Student: The target is a DUF1244 domain-containing protein from Erythrobacter.

Target sequence: MDTNTDPLDQLPDAVAATAFRRLVRHLRHRHDAQNIDLMGLAGFCRNCLADWIVDGGFDGDKATAREVIHGMPQDEWKATRQTPATPEQLARMEASLARNAKE

Starting minibinder: SLKDFSDDELVKFFEKYAKRYSTSIFLNALKFYLQYKFGEDYDDMSLSELLKIEQAKDVIIDFIEKNFGEYLNQ

This is the structural model for those sequences.
Amino acid sequence: MDTNTDPLDQLPDAVAATAFRRLVRHLRHRHDAQNIDLMGLAGFCRNCLADWIVDGGFDGDKATAREVIHGMPQDEWKATRQTPATPEQLARMEASLARNAKE
Amino acid sequence: SLKDFSDDELVKFFEKYAKRYSTSIFLNALKFYLQYKFGEDYDDMSLSELLKIEQAKDVIIDFIEKNFGEYLNQ
Repeated sequence: MDTNTDPLDQLPDAVAATAFRRLVRHLRHRHDAQNIDLMGLAGFCRNCLADWIVDGGFDGDKATAREVIHGMPQDEWKATRQTPATPEQLARMEASLARNAKE
Repeated sequence: SLKDFSDDELVKFFEKYAKRYSTSIFLNALKFYLQYKFGEDYDDMSLSELLKIEQAKDVIIDFIEKNFGEYLNQ
């Protein structure tokens, strides 16, 4: 039997799910933090979370997964929450990606 | 040179070297860059579909080379 010694992998699914849902709801609330800002700060964004639930077996397409994460249809999020990226935001994203690639 | 790669070879190269951090992270970053450059929404497209867009292909190759070019010639 393969055992995983990483404490994160030992969390009960219900505990991990509770924390994940709280994270997602907090990210919905903080819509002032644009997906491009999250990319620059931490190297991932809400769209990545949507792709990761698909990777985990979400029973739906990627557009539906993005709706689950954002809490509204993507067209609504883009029209009411998202702002055009600035050159500075893109530069921060590029620098953040370089840090992701190093590891 | 990545310019000599077929679309399939580019996809396989990207997926091979992006997997350290999740393919999703680099693909979503590429989509932000394409949206900034061309003003269109690419969120629903796979990398294979993006490579079929004439105006996007050179940008995609440059993106892959910048982030993963060190793995050429291994």

Tutor: Every structure and change in binding described here is computed, not measured.

Student: The first trial is D44A+F63L. The binder's loop residue D44 forms a salt bridge with target R66, and F63 in helix 4 rests on target L97. Would this variant bind less well than the starting design?

Tutor: Yes, it is predicted to. Neither new residue keeps a steady contact, and either loss could be responsible. The start remains the incumbent.

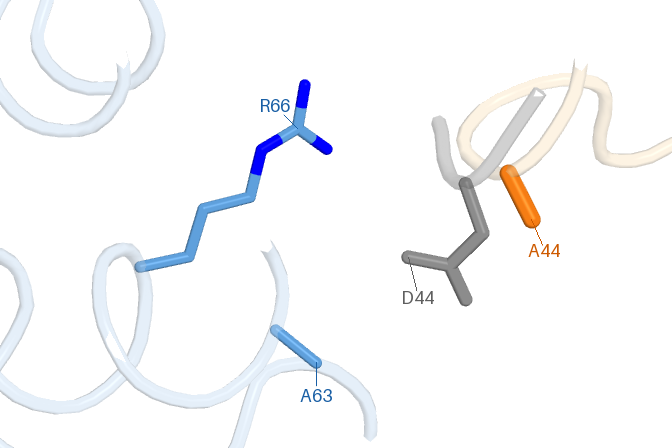
D44A near target A63 and R66, with the old side chain gray, the new one orange and target residues blue. Dashes in these pictures mark polar contacts in a single prediction; only those that persist from model to model count as bonds in the text.

Student: Next is F32M+Y33K, in helix 2. F32 touches target N35, I36, M39 and M93, and Y33 touches L90. Does the binder become less sticky?

Tutor: No, stickier in the prediction, so this becomes the incumbent. M32 keeps those partners and adds target C45, while K33 keeps L90 and forms a salt bridge with E94. Methionine's flexibility and lysine's charge may both help.

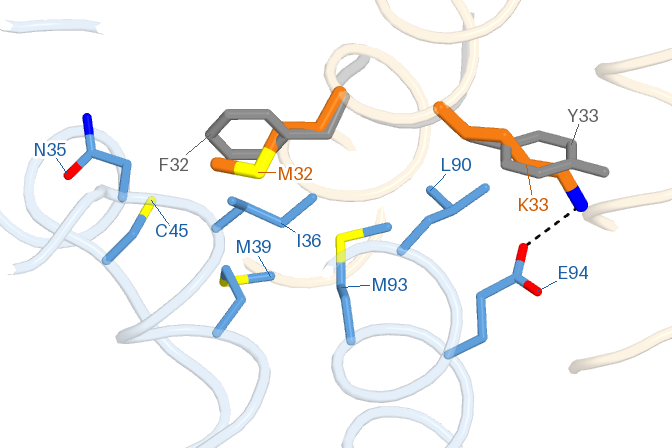
F32M+Y33K with target N35, I36, M39, C45, L90, M93 and E94.

Student: Loop residue D41 lies against target K78 in a salt bridge. Characterise the outcome of D41Q.

Tutor: Predicted binding is impaired. Glutamine still touches K78 but loses the bridge, suggesting that the negative charge matters.

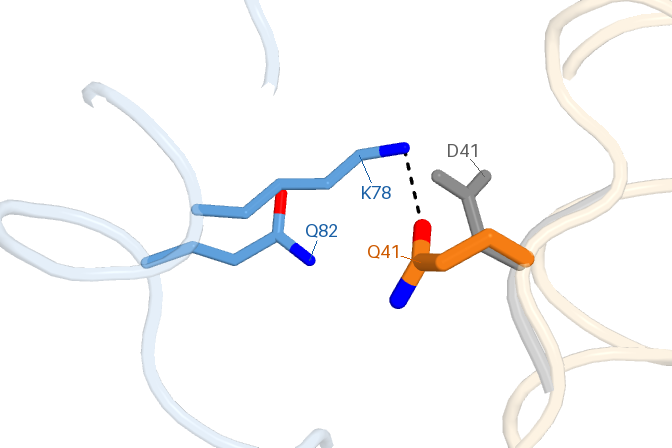
D41Q with target K78 and Q82.

Student: S24 in helix 2 hydrogen-bonds to target D51, while E70 in helix 4 has no steady contact. What is your call on S24A+E70H: keep, cut or indifferent?

Tutor: Keep; modelled binding improves, giving a new incumbent. A24 touches D51 without the hydrogen bond, H70 makes no steady contact, and binder S22 regains a hydrogen bond to target W52. Alanine may steady the helix, but neither mutation is tested alone.

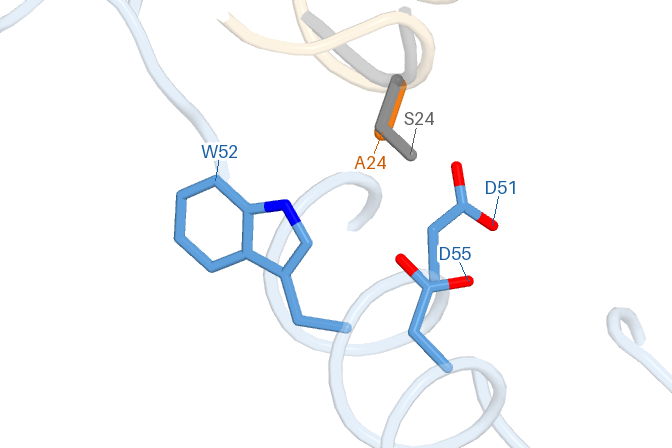
S24A with target D51, W52 and D55.

Student: K33 touches target L90 and pairs with E94, and loop residue D43 pairs with target K78. Would K33E+D43E bind less well than the incumbent?

Tutor: Yes, far less well by prediction. E43 keeps K78 and adds contacts with target N47, R66 and Q74, but E33 only grazes M93. Placing a negative charge near E94 probably outweighs those gains.

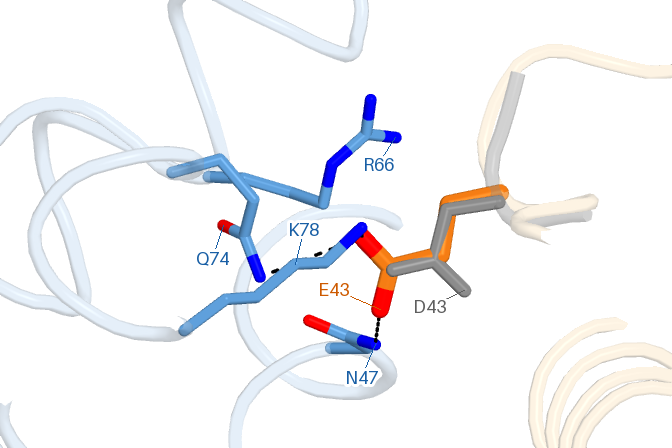
D43E with target N47, R66, Q74 and K78.

Student: Y21 in helix 1 touches target N100, and A29 in helix 2 sits against M93 and L97. Does Y21F+A29F make the binder less sticky?

Tutor: Yes, the computed drop is large. F21 shifts to target E103, and F29 adds M39, G43 and S96. Meanwhile, binder I25 loses target G43 and C48, and M32 loses C45. The ring at 29 may wedge the surfaces apart, though Y21F could contribute.

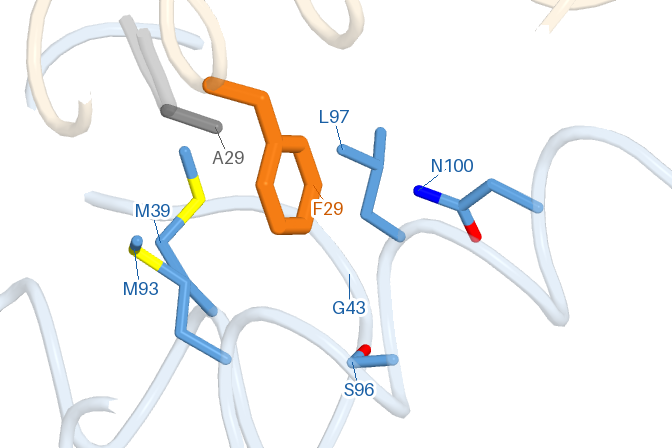
A29F with target M39, G43, M93, S96, L97 and N100.

Student: How would you characterise K33R+D43Q, at the residues paired with target E94 and K78?

Tutor: Binding is expected to weaken. R33 retains L90 and the E94 bridge but packs less against E94. Q43 trades its bridge for a hydrogen bond to target N47. The lost charge is a plausible cause, though arginine may also fit less well.

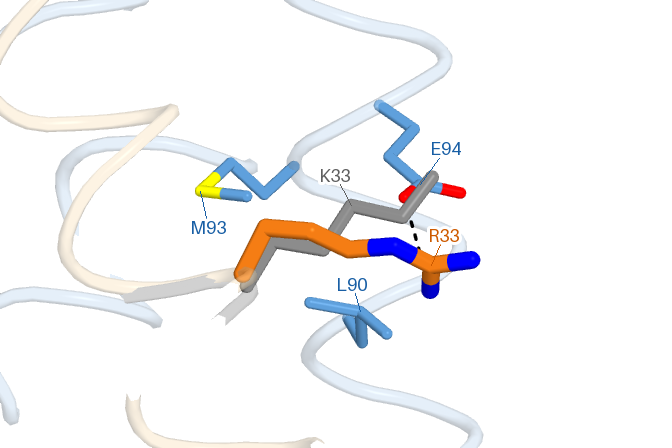
K33R with target L90, M93 and E94.

Student: F26 in helix 2 covers target L97, N100 and A101. Is F26I a keep, a cut or indifferent?

Tutor: Cut; predicted binding worsens. Isoleucine only brushes L97, and seems too short to span the patch the ring covers.

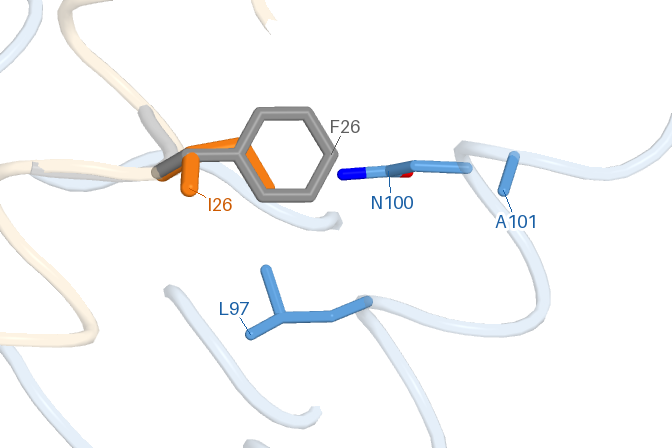
F26I with target L97, N100 and A101.

Student: Y36 in helix 2 lies on target A85, P87 and L90. Would Y36T bind less well?

Tutor: Yes, much less well in the model. Threonine keeps A85 and L90 but loses P87. Aromatic rings stack well on proline, and this small side chain probably cannot replace that surface.

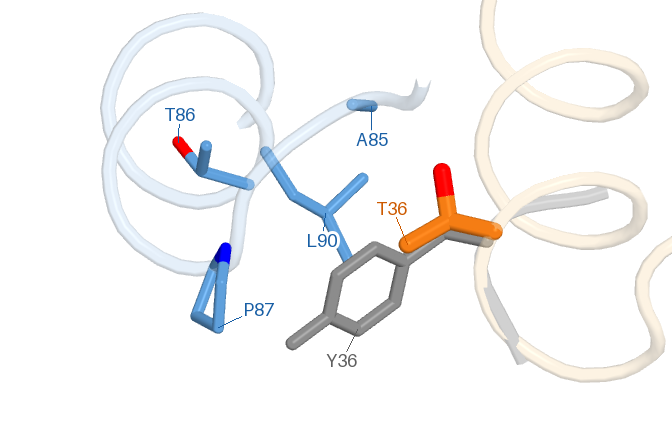
Y36T with target A85, T86, P87 and L90.

Student: Back at F26, over target L97, N100 and A101, does F26L make the binder less sticky?

Tutor: Yes, less sticky by prediction. Leucine holds only L97. As with isoleucine, being hydrophobic appears insufficient without the ring's breadth.

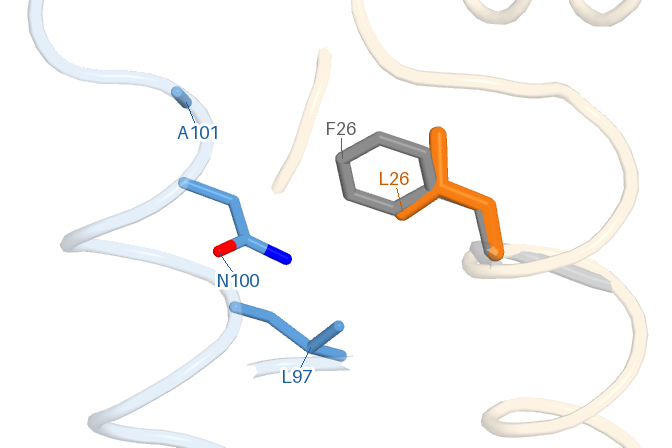
F26L with target L97, N100 and A101.

Student: M32 nestles among target N35, I36, M39, C45 and M93, and binder K66 in helix 4 pairs with target E94. Characterise M32D+K66R.

Tutor: Computed binding is severely impaired. D32 retains only M93, and R66 of the binder hardly reaches E94. A short, charged side chain in a largely nonpolar pocket is probably costly, although the lost bridge may matter too.

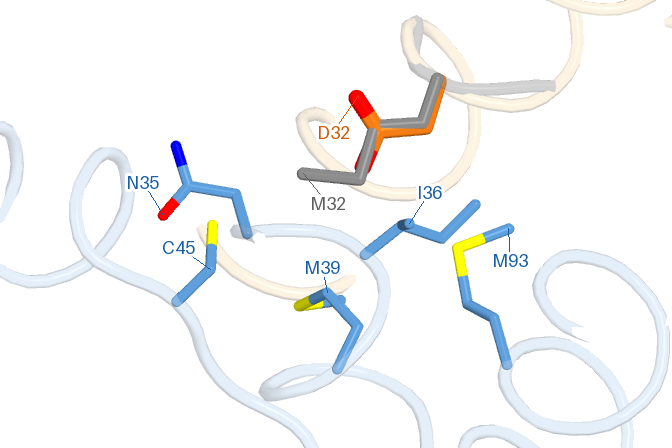
M32D with target N35, I36, M39, C45 and M93.

Student: A24 touches target D51, and A29 touches M93 and L97. What is your call on A24S+A29E?

Tutor: Cut; predicted binding worsens sharply. S24 restores the D51 hydrogen bond and E29 still touches both partners, but binder I25, F26 and N28 each lose a contact. Glutamate's bulk and charge likely suit this nonpolar spot poorly, and undoing S24A may add to the cost.

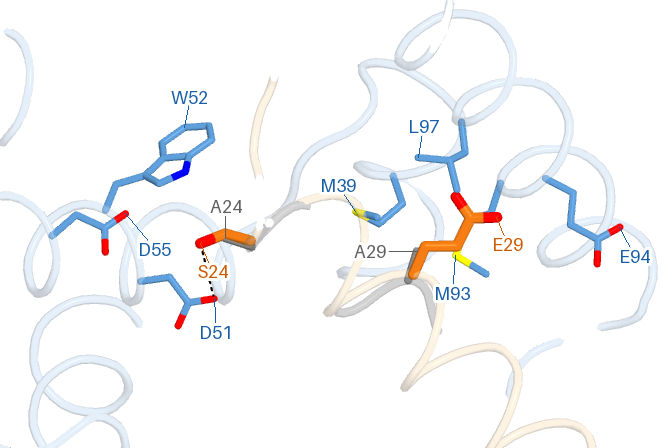
A24S+A29E with target M39, D51, W52, D55, M93, E94 and L97.

Student: D41 pairs with target K78, and F63 rests on target L97. Would D41P+F63Y bind less well?

Tutor: Yes, that is the prediction. Y63 preserves the L97 contact, while P41 scarcely meets K78. This fits the cost of removing the charge in D41Q, without ruling out a tyrosine effect.

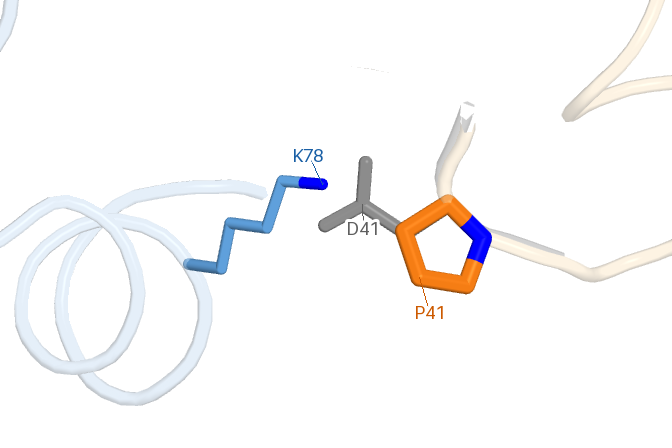
D41P with target K78.

Student: Q35 in helix 2 skims target Q82, and D41 has its K78 bridge. Does Q35P+D41V make the binder less sticky?

Tutor: Yes, far less sticky in the model. Neither new residue holds a steady contact, and several others rearrange. Beyond the lost bridge, proline probably distorts the main binding helix.

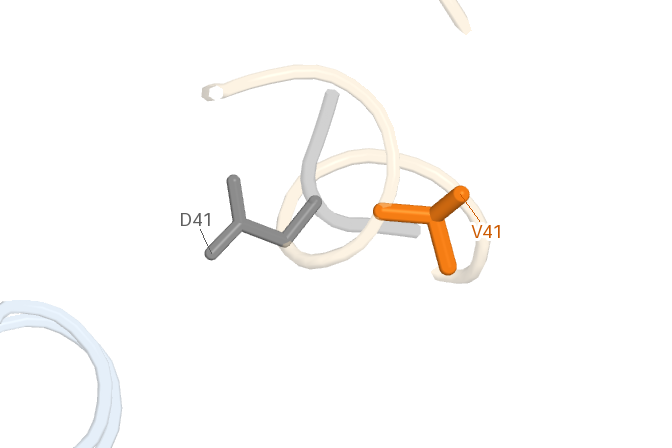
D41V, with the old binder laid onto the new pose and no target residue close enough to draw.

Student: A29 sits against target M93 and L97. Characterise A29G.

Tutor: Predicted binding improves, making this the incumbent. G29 only lightly touches target M39, M93 and L97, so added contact doesn't explain the gain. Glycine usually destabilises helices, but here it may ease a tight fit, consistent with the setbacks in trials placing phenylalanine or glutamate there.

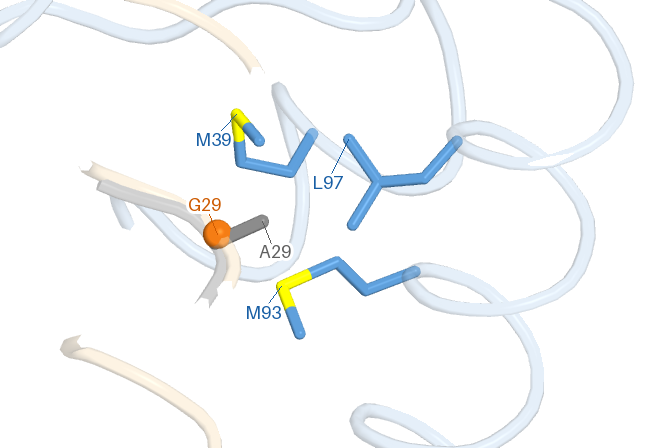
A29G with target M39, M93 and L97.

Student: F26 covers target L97, N100 and A101, and Y36 covers A85, P87 and L90. Keep, cut or indifferent on F26K+Y36E?

Tutor: Cut; expected binding falls steeply. K26 hydrogen-bonds to the L97 backbone and touches A101 but loses N100, while E36 loses P87. Charged chains seem poor substitutes for rings on these mostly nonpolar patches.

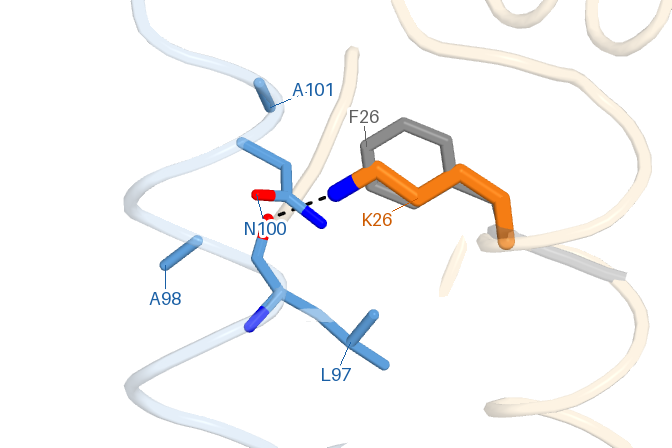
F26K with target L97, A98, N100 and A101.

Student: Which design is best overall?

Tutor: The one carrying S24A+A29G+F32M+Y33K+E70H. It is predicted to bind far better than the start, with a confidently modelled interface.

Final sequence: SLKDFSDDELVKFFEKYAKRYSTAIFLNGLKMKLQYKFGEDYDDMSLSELLKIEQAKDVIIDFIEKNFGHYLNQ

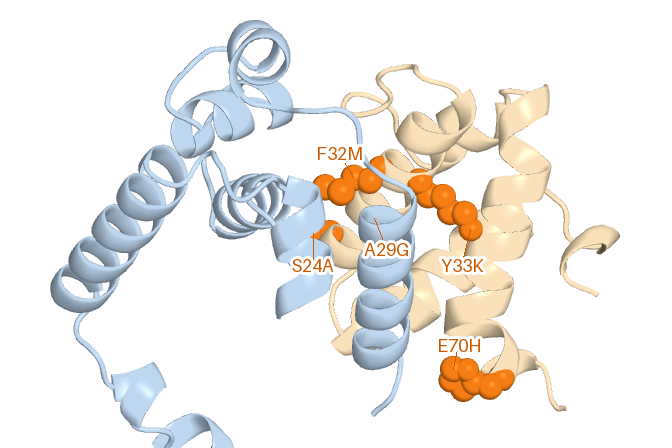
The final complex, with the target pale blue, the binder pale orange and side chains that differ from the start as orange spheres.

Student: What does this target want from a binder?

Tutor: The predictions favor an intact helix 2 carrying most of the interface. They favor aromatic rings at binder 26, over target L97 to A101, and at 36, over P87. Glycine suits 29, and a flexible nonpolar chain seems to suit 32, by target M39 and M93. Alanine at 24 is favored only as part of a pair. Binder I25 and N28 also sit against the target around C48, but are never varied.

Around that core, the predictions favor lysine at 33 facing target E94 and an acidic loop at 41, 43 and 44 facing target K78 and R66, with the clearest evidence at 41. They disfavor shrinking the rings or neutralising that loop. Less certainly, since these mutations come in pairs, they disfavor bulk at 29, acids at 29, 32 or 33, and proline within helix 2.